Fitting a minibinder to an iron-sulfur cluster biosynthesis family protein

How does a small helical protein hold on to a surface that is partly oily and partly charged? The site on our target, an iron-sulfur cluster biosynthesis family protein, mixes nonpolar side chains on helices with acidic loops and an arginine. Covering nonpolar groups is generally favorable, but any polar group that loses its water needs a new partner. Our binder has 83 residues with which to strike that balance.

Target sequence: MKIVWSPDAVQELRARYGSDIEAFRLVYDTEGCGCAVNGVPALWAVTESAPGEIRADSEPFVLWHDPRHALYFDETLRIDFRADTNSFRLASDNQIYTSRMVLADRREQAEPAAR

Starting binder: SMRERYARIRREMEEKVEREASTEKVKEAVGYFIEAIFSELLYGDRRGFEENRARSAEVFLSMPKAERAEARRFIRLLLRLLQ

In silico complex, binder last:
């Protein structure tokens, strides 16, 4: 899997998550709405991989994904930001997966446990 | 009925894969995915869906790029027929 991030997408993600943001996870939710056929993609800001995830070919961000979802996506995916709709689009040369990709911040809280 | 439609689509896809897939690994990867999808759609078998999808992905990732592209074309067709 290869991820192509548009310059506008990179700029917007850095604006939302900080200039030091390094990594994301492509989530594909097949549980909502009984959607074994039509999963819902989402992009999560993360600090580390989860068990079983593999790294996509992606610059400038690291992108983690679940190989169990690989068959749903074409080999090369584009992540664009659309300022007119204030939304992220996930697409390939063959199809649009979503024009309004869900974003979430799932980065681990870095503060030490307070007593 | 929707069940009859799903059964027809499943049969058509299985026949197409058997006839047209270039390698046994493509047949296996797509076959597991077909089983996964219809476990959910025909029988509500969520565990069968997850298990067969995991088996499909395992075979898929073991294949060369050209075979992965072929398997994706079958999967894309299946998913479009089900929409």
């Amino acid at each position: 899997m290869k991820i192509v991030w548009s310059p506008d997408a990179v700029q917007e993600l850095r604006a939302r998550y900080g200039s030091d943001i390094e990594a994301f996870r492509l989530v594909y939710d097949t549980e909502g709405c009984g959607c074994a056929v039509n999963g819902v993609p989402a992009l999560w800001a993360v600090t580390e991989s989860a068990p079983g995830e593999i790294r996509a070919d992606s610059e400038p961000f690291v992108l983690w994904h679940d190989p169990r979802h690989a068959l749903y996506f074409d080999e090369t995916l584009r992540i664009d930001f659309r300022a007119d709709t204030n939304s992220f689009r996930l697409a390939s040369d063959n199809q649009i997966y979503t024009s309004r990709m869900v974003l979430a911040d799932r980065r681990e809280q870095a503060e030490p446990a307070a007593r | 009925s929707m069940r009859e439609r799903y059964a027809r689509i499943r049969r058509e896809m299985e026949e197409k894969v058997e006839r047209e897939a270039s390698t046994e690994k493509v047949k296996e990867a797509v076959g597991y995915f077909i089983e996964a999808i219809f476990s959910e759609l025909l029988y509500g078998d969520r565990r069968g869906f997850e298990e067969n999808r995991a088996r499909s992905a395992e075979v898929f990732l073991s294949m060369p790029k050209a075979e992965r592209a072929e398997a994706r074309r079958f999967i894309r067709l299946l998913l479009r027929l089900l929409q």

All structures and outcomes here are computed predictions, and none has been tested by experiment. Each round alters the working design, meaning the best binder so far, and is judged against it. Substitutions are always in the binder.

Q: Round 1 makes I37K and S56T. I37, on helix 2, rests against target A36, while S56, on helix 3, grazes target L71. Should we consider this variant a downgrade?

A: Yes, a predicted downgrade, with no reliable placement on the target. Putting a charge against a nonpolar surface is a plausible cause, though S56T may contribute.

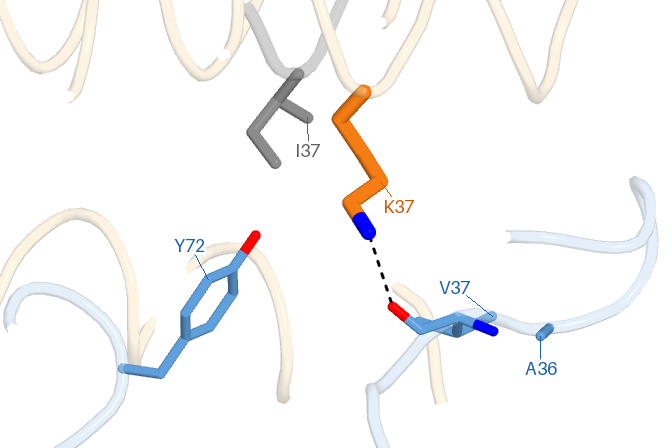
I37K beside target A36, V37 and Y72, with the old side chain gray, the new one orange and the target's residues blue. These views use one predicted model apiece and draw its polar contacts as dashes; a bond that most other predictions lack is treated as absent in the text.

Q: Round 2 makes R72W on helix 4. R72 hydrogen-bonds to the backbone of target F73, lies against D74 and E75, and forms a salt bridge with E75. Is binding preserved, improved or reduced?

A: Predicted binding is greatly reduced, and no convincing bound arrangement emerges. Tryptophan offers bulk without positive charge, which probably suits this acidic loop poorly.

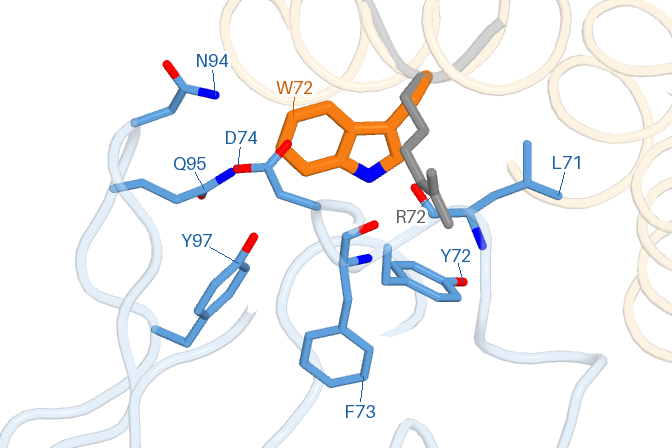
R72W, overlaid on the earlier design's pose, near target Y72, F73 and D74.

Q: Round 3 pairs R46L with R53N on helix 3. Both arginines hydrogen-bond to target T30, and R53 also leans on target Y72. Is this a gain-of-binding variant?

A: No, it is predicted to lose binding, and its position on the target is uncertain. Leucine's side chain cannot hydrogen-bond and asparagine has a short reach, so either could cost a link to T30.

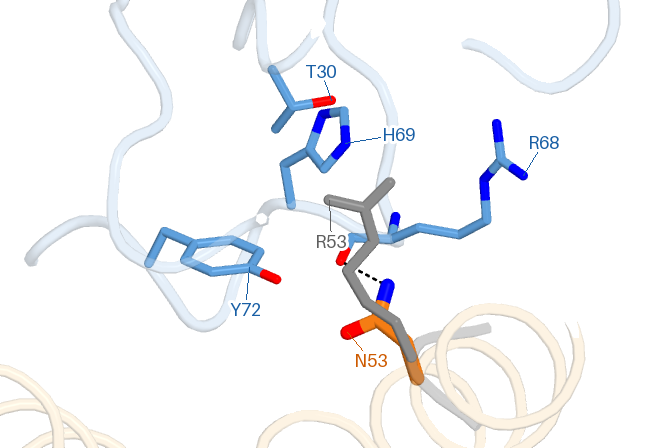
R53N among target T30, R68, H69 and Y72.

Q: Round 4 makes E58R and F60L on helix 3. E58 has no lasting contact with the target, whereas F60 covers target A70 and L71. Would you expect these changes to help the binder engage?

A: No, they are expected to hinder it severely, leaving no dependable pose. Suspicion falls on the lost ring, since it lies in the interface, but this pair cannot separate the two effects.

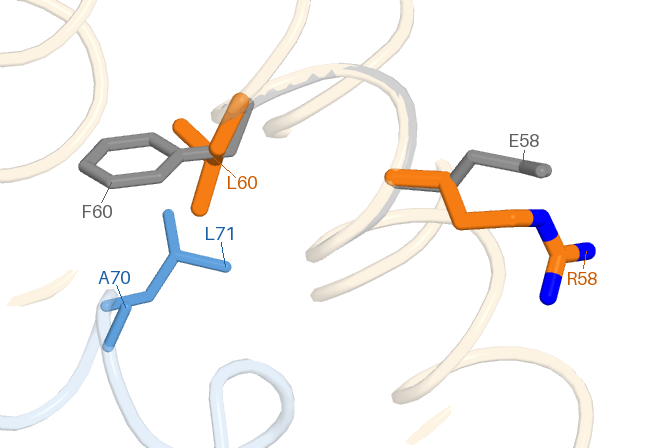
F60L and E58R, overlaid on the earlier design's pose, with target A70 and L71.

Q: For round 5, consider R76K and L82N on helix 4. R76 forms a salt bridge with target D74, and L82 touches target V37. Does the pair raise, lower or preserve binding?

A: It raises predicted binding, and both substitutions enter the working design. K76 keeps the bridge, while N82 has no regular partner. Elsewhere, binder E40 and F49 reach target V37 and binder R46 bonds to the backbone of target A36, though F49 leaves A36 and binder Q83 loses its bond to target N38. The gain may come from this resettling, and neither substitution can claim it alone.

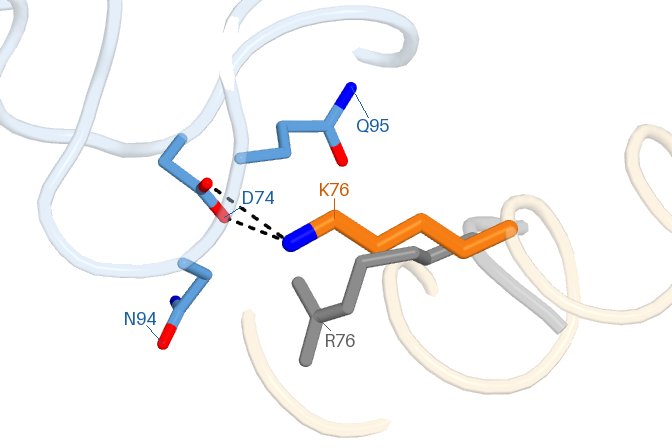
R76K near target D74, N94 and Q95.

Q: Round 6 tries R72F and K76R. R72 grips the target loop from F73 to E75, and K76 pairs with target D74. Is this a step down from the working design?

A: Yes, a steep one in the prediction, with no clear docking position. Both aromatic replacements for R72 have now fared badly, suggesting that the loop needs its charge and hydrogen bonding, although K76R may share the blame.

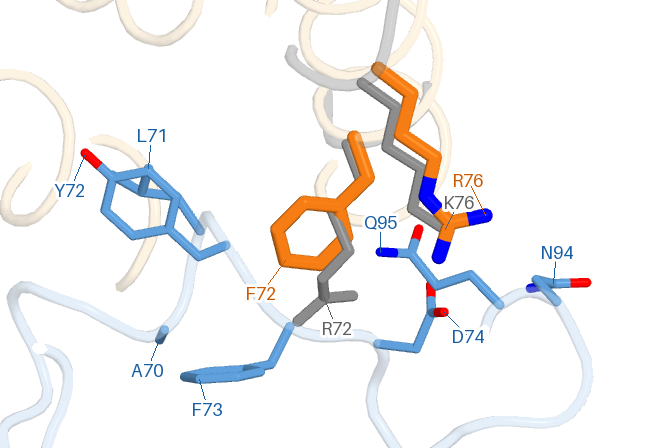
R72F and K76R, overlaid on the earlier design's pose, near target F73, D74 and Q95.

Q: Round 7 makes F60L alone, replacing the ring that lies over target A70 and L71. Is binding preserved, improved or reduced?

A: Computed binding is sharply reduced, and the binder cannot be placed reliably. In this background, then, F60L is enough to do the damage, perhaps because leucine offers less surface than the ring.

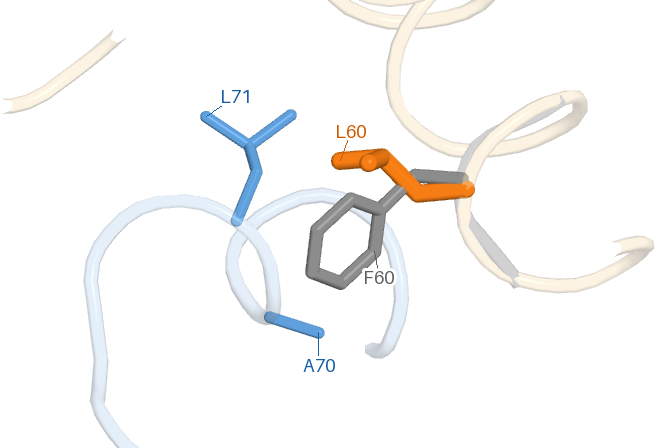
F60L, overlaid on the earlier design's pose, beside target A70 and L71.

Q: Round 8 combines F33Y and S56G. F33, on helix 2, presses against target L71 and Y72, and S56 just brushes L71. Should this count as a gain of binding?

A: No, the predicted loss is large, with no trustworthy pose. Tyrosine may bury a hydroxyl without a partner, glycine may loosen helix 3, or both.

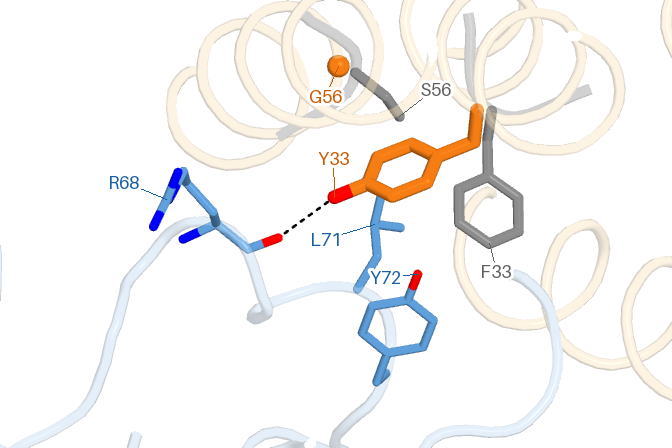
F33Y and S56G with target R68, L71 and Y72.

Q: Round 9 makes F33L, changing only the ring that meets target L71 and Y72. Would you expect it to help?

A: No, it is expected to hinder engagement. L33 still reaches L71 but misses Y72, and binder R53 loses a hydrogen bond to that tyrosine. Phenylalanine seems to have the size to span both target residues.

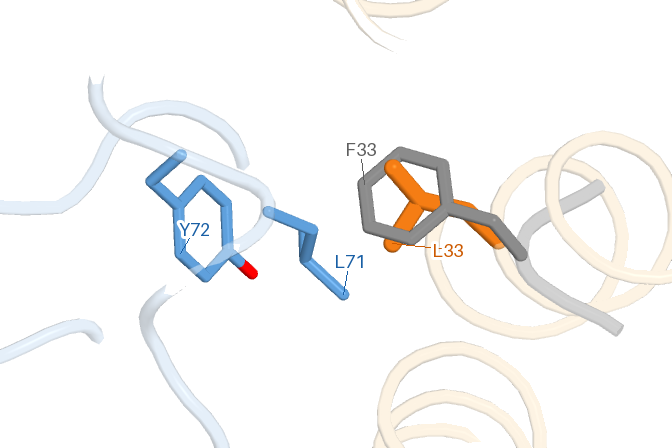
F33L beside target L71 and Y72.

Q: For round 10, consider R46K. R46 hydrogen-bonds to the side chain of target T30 and to the backbone at T30 and A36. Does lysine raise, lower or preserve binding?

A: It lowers predicted binding. K46 finds no stable contact, and binder E40, L41 and F49 all leave target V37, while binder I37 and F49 meet target A36. Since the charge is unchanged, the likely difference is arginine's ability to donate hydrogen bonds across a broad, flat tip.

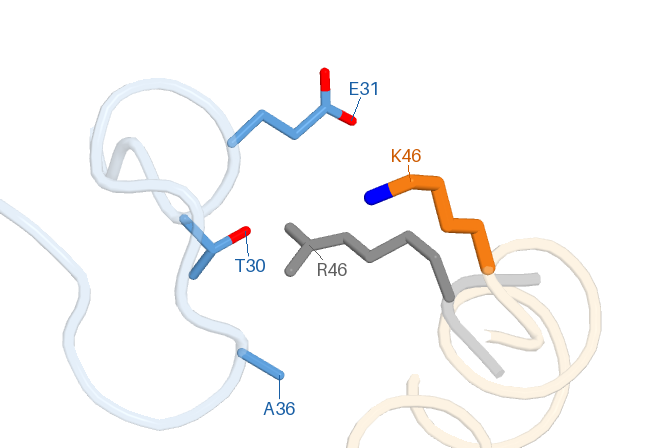
R46K near target T30, E31 and A36.

Q: Round 11 makes F60I, at the contact with target A70 and L71, and K76R, at the salt bridge with target D74. Should we call this a downgrade?

A: Yes, the prediction is a downgrade. I60 keeps only L71, and R76 lies against target Q95 instead of bridging to D74. Binder R72 gains a backbone bond to target A70 but loses its packing against target E75. Either the reduced nonpolar cover or the missing bridge could be responsible.

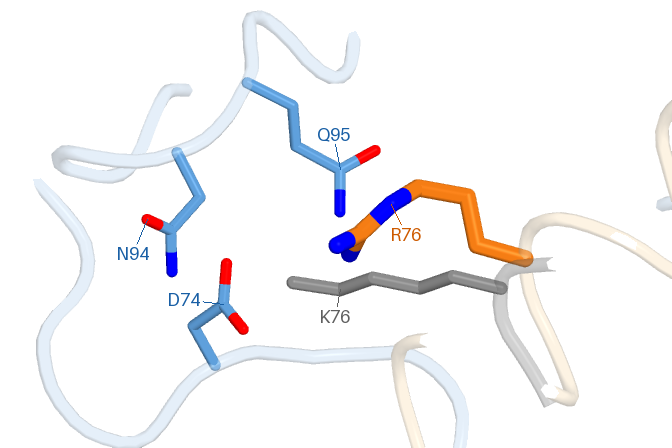
K76R near target D74, N94 and Q95.

Q: Round 12 reverses a charge with R53E. R53 hydrogen-bonds to target T30 and Y72 and rests on the tyrosine. Is binding preserved, improved or reduced?

A: Predicted binding is improved, so E53 joins the working design. It gives up T30, keeps its packing and hydrogen bond with Y72, and settles against target R68 in a salt bridge. Nearby contacts shift too, with binder E40 moving to target G34, F49 to A36, and N82 onto V37. The likely lesson is to look beyond a residue's current partners for a charge it could complement.

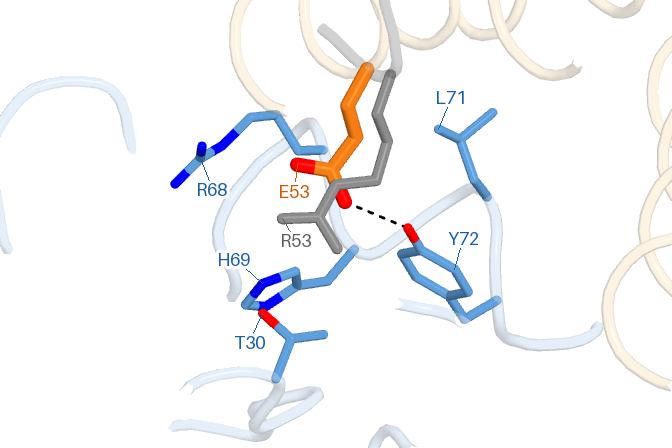
R53E among target T30, R68 and Y72.

Q: Round 13 makes E50D and E53W on helix 3. E50 sits near the like charge of target E31, and E53 engages target R68 and Y72. Is this a gain-of-binding variant?

A: No, it loses a great deal of computed binding. D50 makes no persistent contact, and W53 lies against target H69 and Y72 with neither salt bridge nor hydrogen bond. Those losses probably outweigh any relief from repulsion, though the two substitutions are not tested apart.

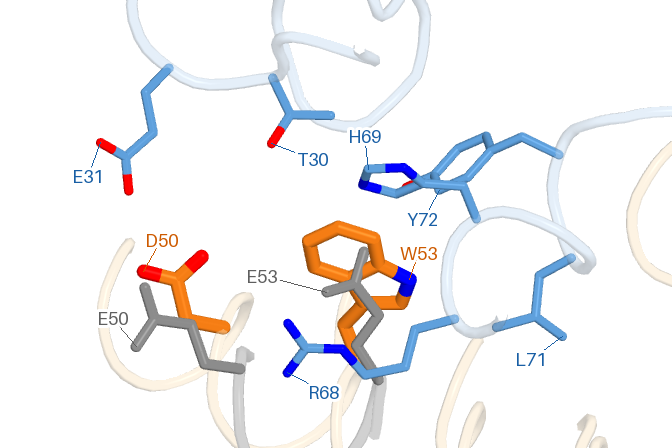
E53W and E50D with target E31, R68, H69 and Y72.

Q: Round 14 pairs E40D with F60L. E40, on helix 2, lies along target G34 and C35 and bonds to the C35 backbone, while F60 covers target A70 and L71. Would you expect this to help?

A: No, predicted engagement seems about the same, and the working design stays as it is. D40 only skims target C35 and A36, but L60 holds both A70 and L71. Compare round 7, where F60L is very costly. Perhaps E53, which here also bridges to target R115, steadies the interface enough to tolerate leucine, or perhaps E40D compensates. A substitution's effect can depend on its background.

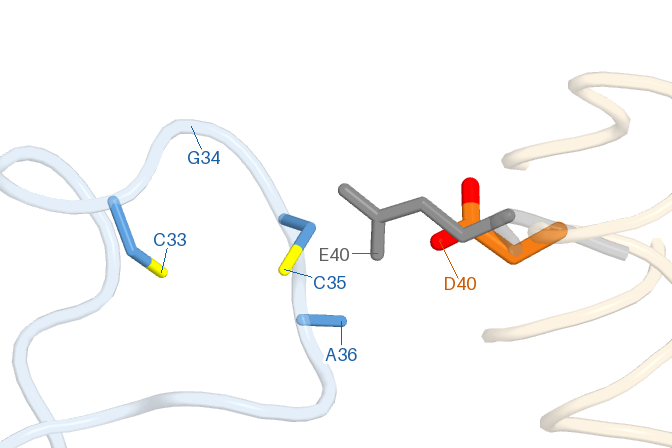
E40D beside target G34, C35 and A36.

Q: For round 15, consider R46I and F49Y on helix 3. R46 now bonds to target T30 and bridges to E31, and F49 rests on target A36. Do they raise, lower or preserve binding?

A: They lower modelled binding. Y49 keeps A36 and adds a hydrogen bond to target Y72, but I46 scarcely reaches target G34. Losing arginine's polar contacts is the likelier cause, given round 10, although F49Y is not cleared.

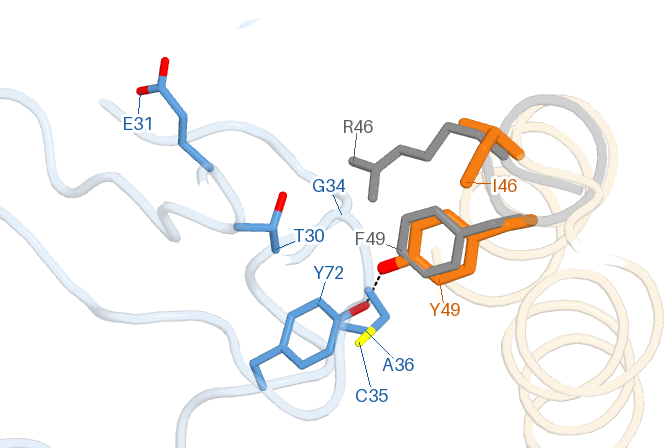
F49Y and R46I with target T30, E31, G34, A36 and Y72.

Q: Round 16 makes E53Q, turning the acid that meets target R68 and Y72 into an amide. Is this a downgrade?

A: Yes, binding is predicted to weaken. Q53 retains the hydrogen bond to Y72 but loses the salt bridge and its packing against both residues. Because the side chains are so similar in shape, this points to the negative charge itself.

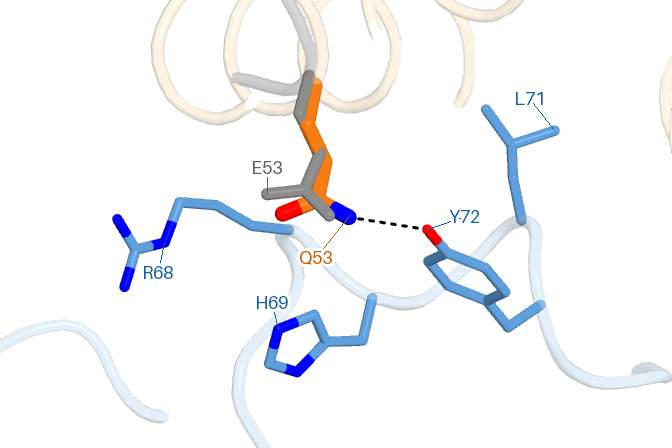
E53Q near target R68 and Y72.

Q: Round 17 makes N82L, restoring the starting residue. N82 now touches target V37 and hydrogen-bonds to target N38. Is binding preserved, improved or reduced?

A: It is improved in the prediction, and L82 is carried forward. Leucine gives up the hydrogen bond and keeps V37, while binder I37 gains target C35 and A36, and binder L41 replaces E40 at target G34. A nonpolar partner probably suits valine better. This hints that round 5 succeeds despite L82N, although the backgrounds differ.

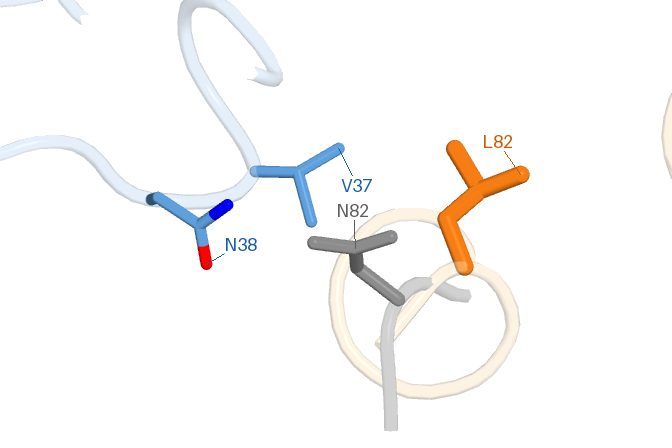
N82L beside target V37 and N38.

Q: Round 18 makes F60W, enlarging the ring over target A70 and L71. Should this be considered a gain of binding?

A: No, the predicted loss is large. W60 meets only L71, and on helix 2, I37 loses target C35 and V37 while L41 loses target G34. The larger ring may push the binder out of its seat.

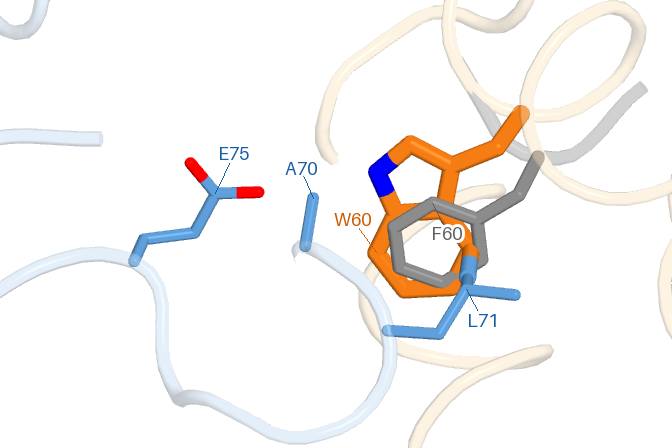
F60W with target A70, L71 and E75.

The best design overall is the one from round 17. It differs from the start only by R53E and R76K, yet it is predicted to bind far better, with a confidently modelled interface.

Final binder: SMRERYARIRREMEEKVEREASTEKVKEAVGYFIEAIFSELLYGDRRGFEENEARSAEVFLSMPKAERAEARRFIKLLLRLLQ

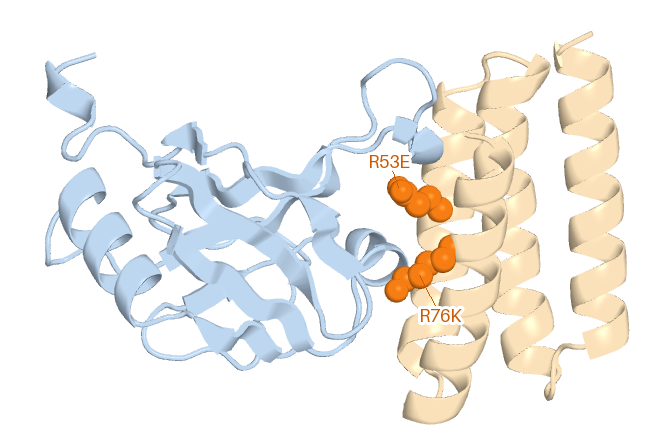
The whole final complex, with the target pale blue, the binder pale orange and the changed side chains, E53 and K76, as orange spheres.

So what does this target want from a binder? The predictions favor nonpolar cover for two patches. Binder F33 and F60, supported by I75, cover the target's A70 to Y72 stretch, while binder I37, L41, F49, L79 and L82 cover its G34 to V37 stretch. Phenylalanine is the safest choice at 33 and 60. Leucine falls short at 33, and at 60 tryptophan does badly and leucine is tolerated in only one setting.

Around those patches, the predictions favor matched polar partners: arginine at binder position 46 for target T30 and E31, glutamate at 53 for target R68 and Y72, arginine at 72 for the target's F73 backbone and E75, and, less certainly, lysine at 76 for target D74. They argue against aromatic residues at 72, against neutralizing 53, and tentatively against a positive charge at 37. Nor is matching charge always enough, since even lysine is predicted to be a poor stand-in for R46.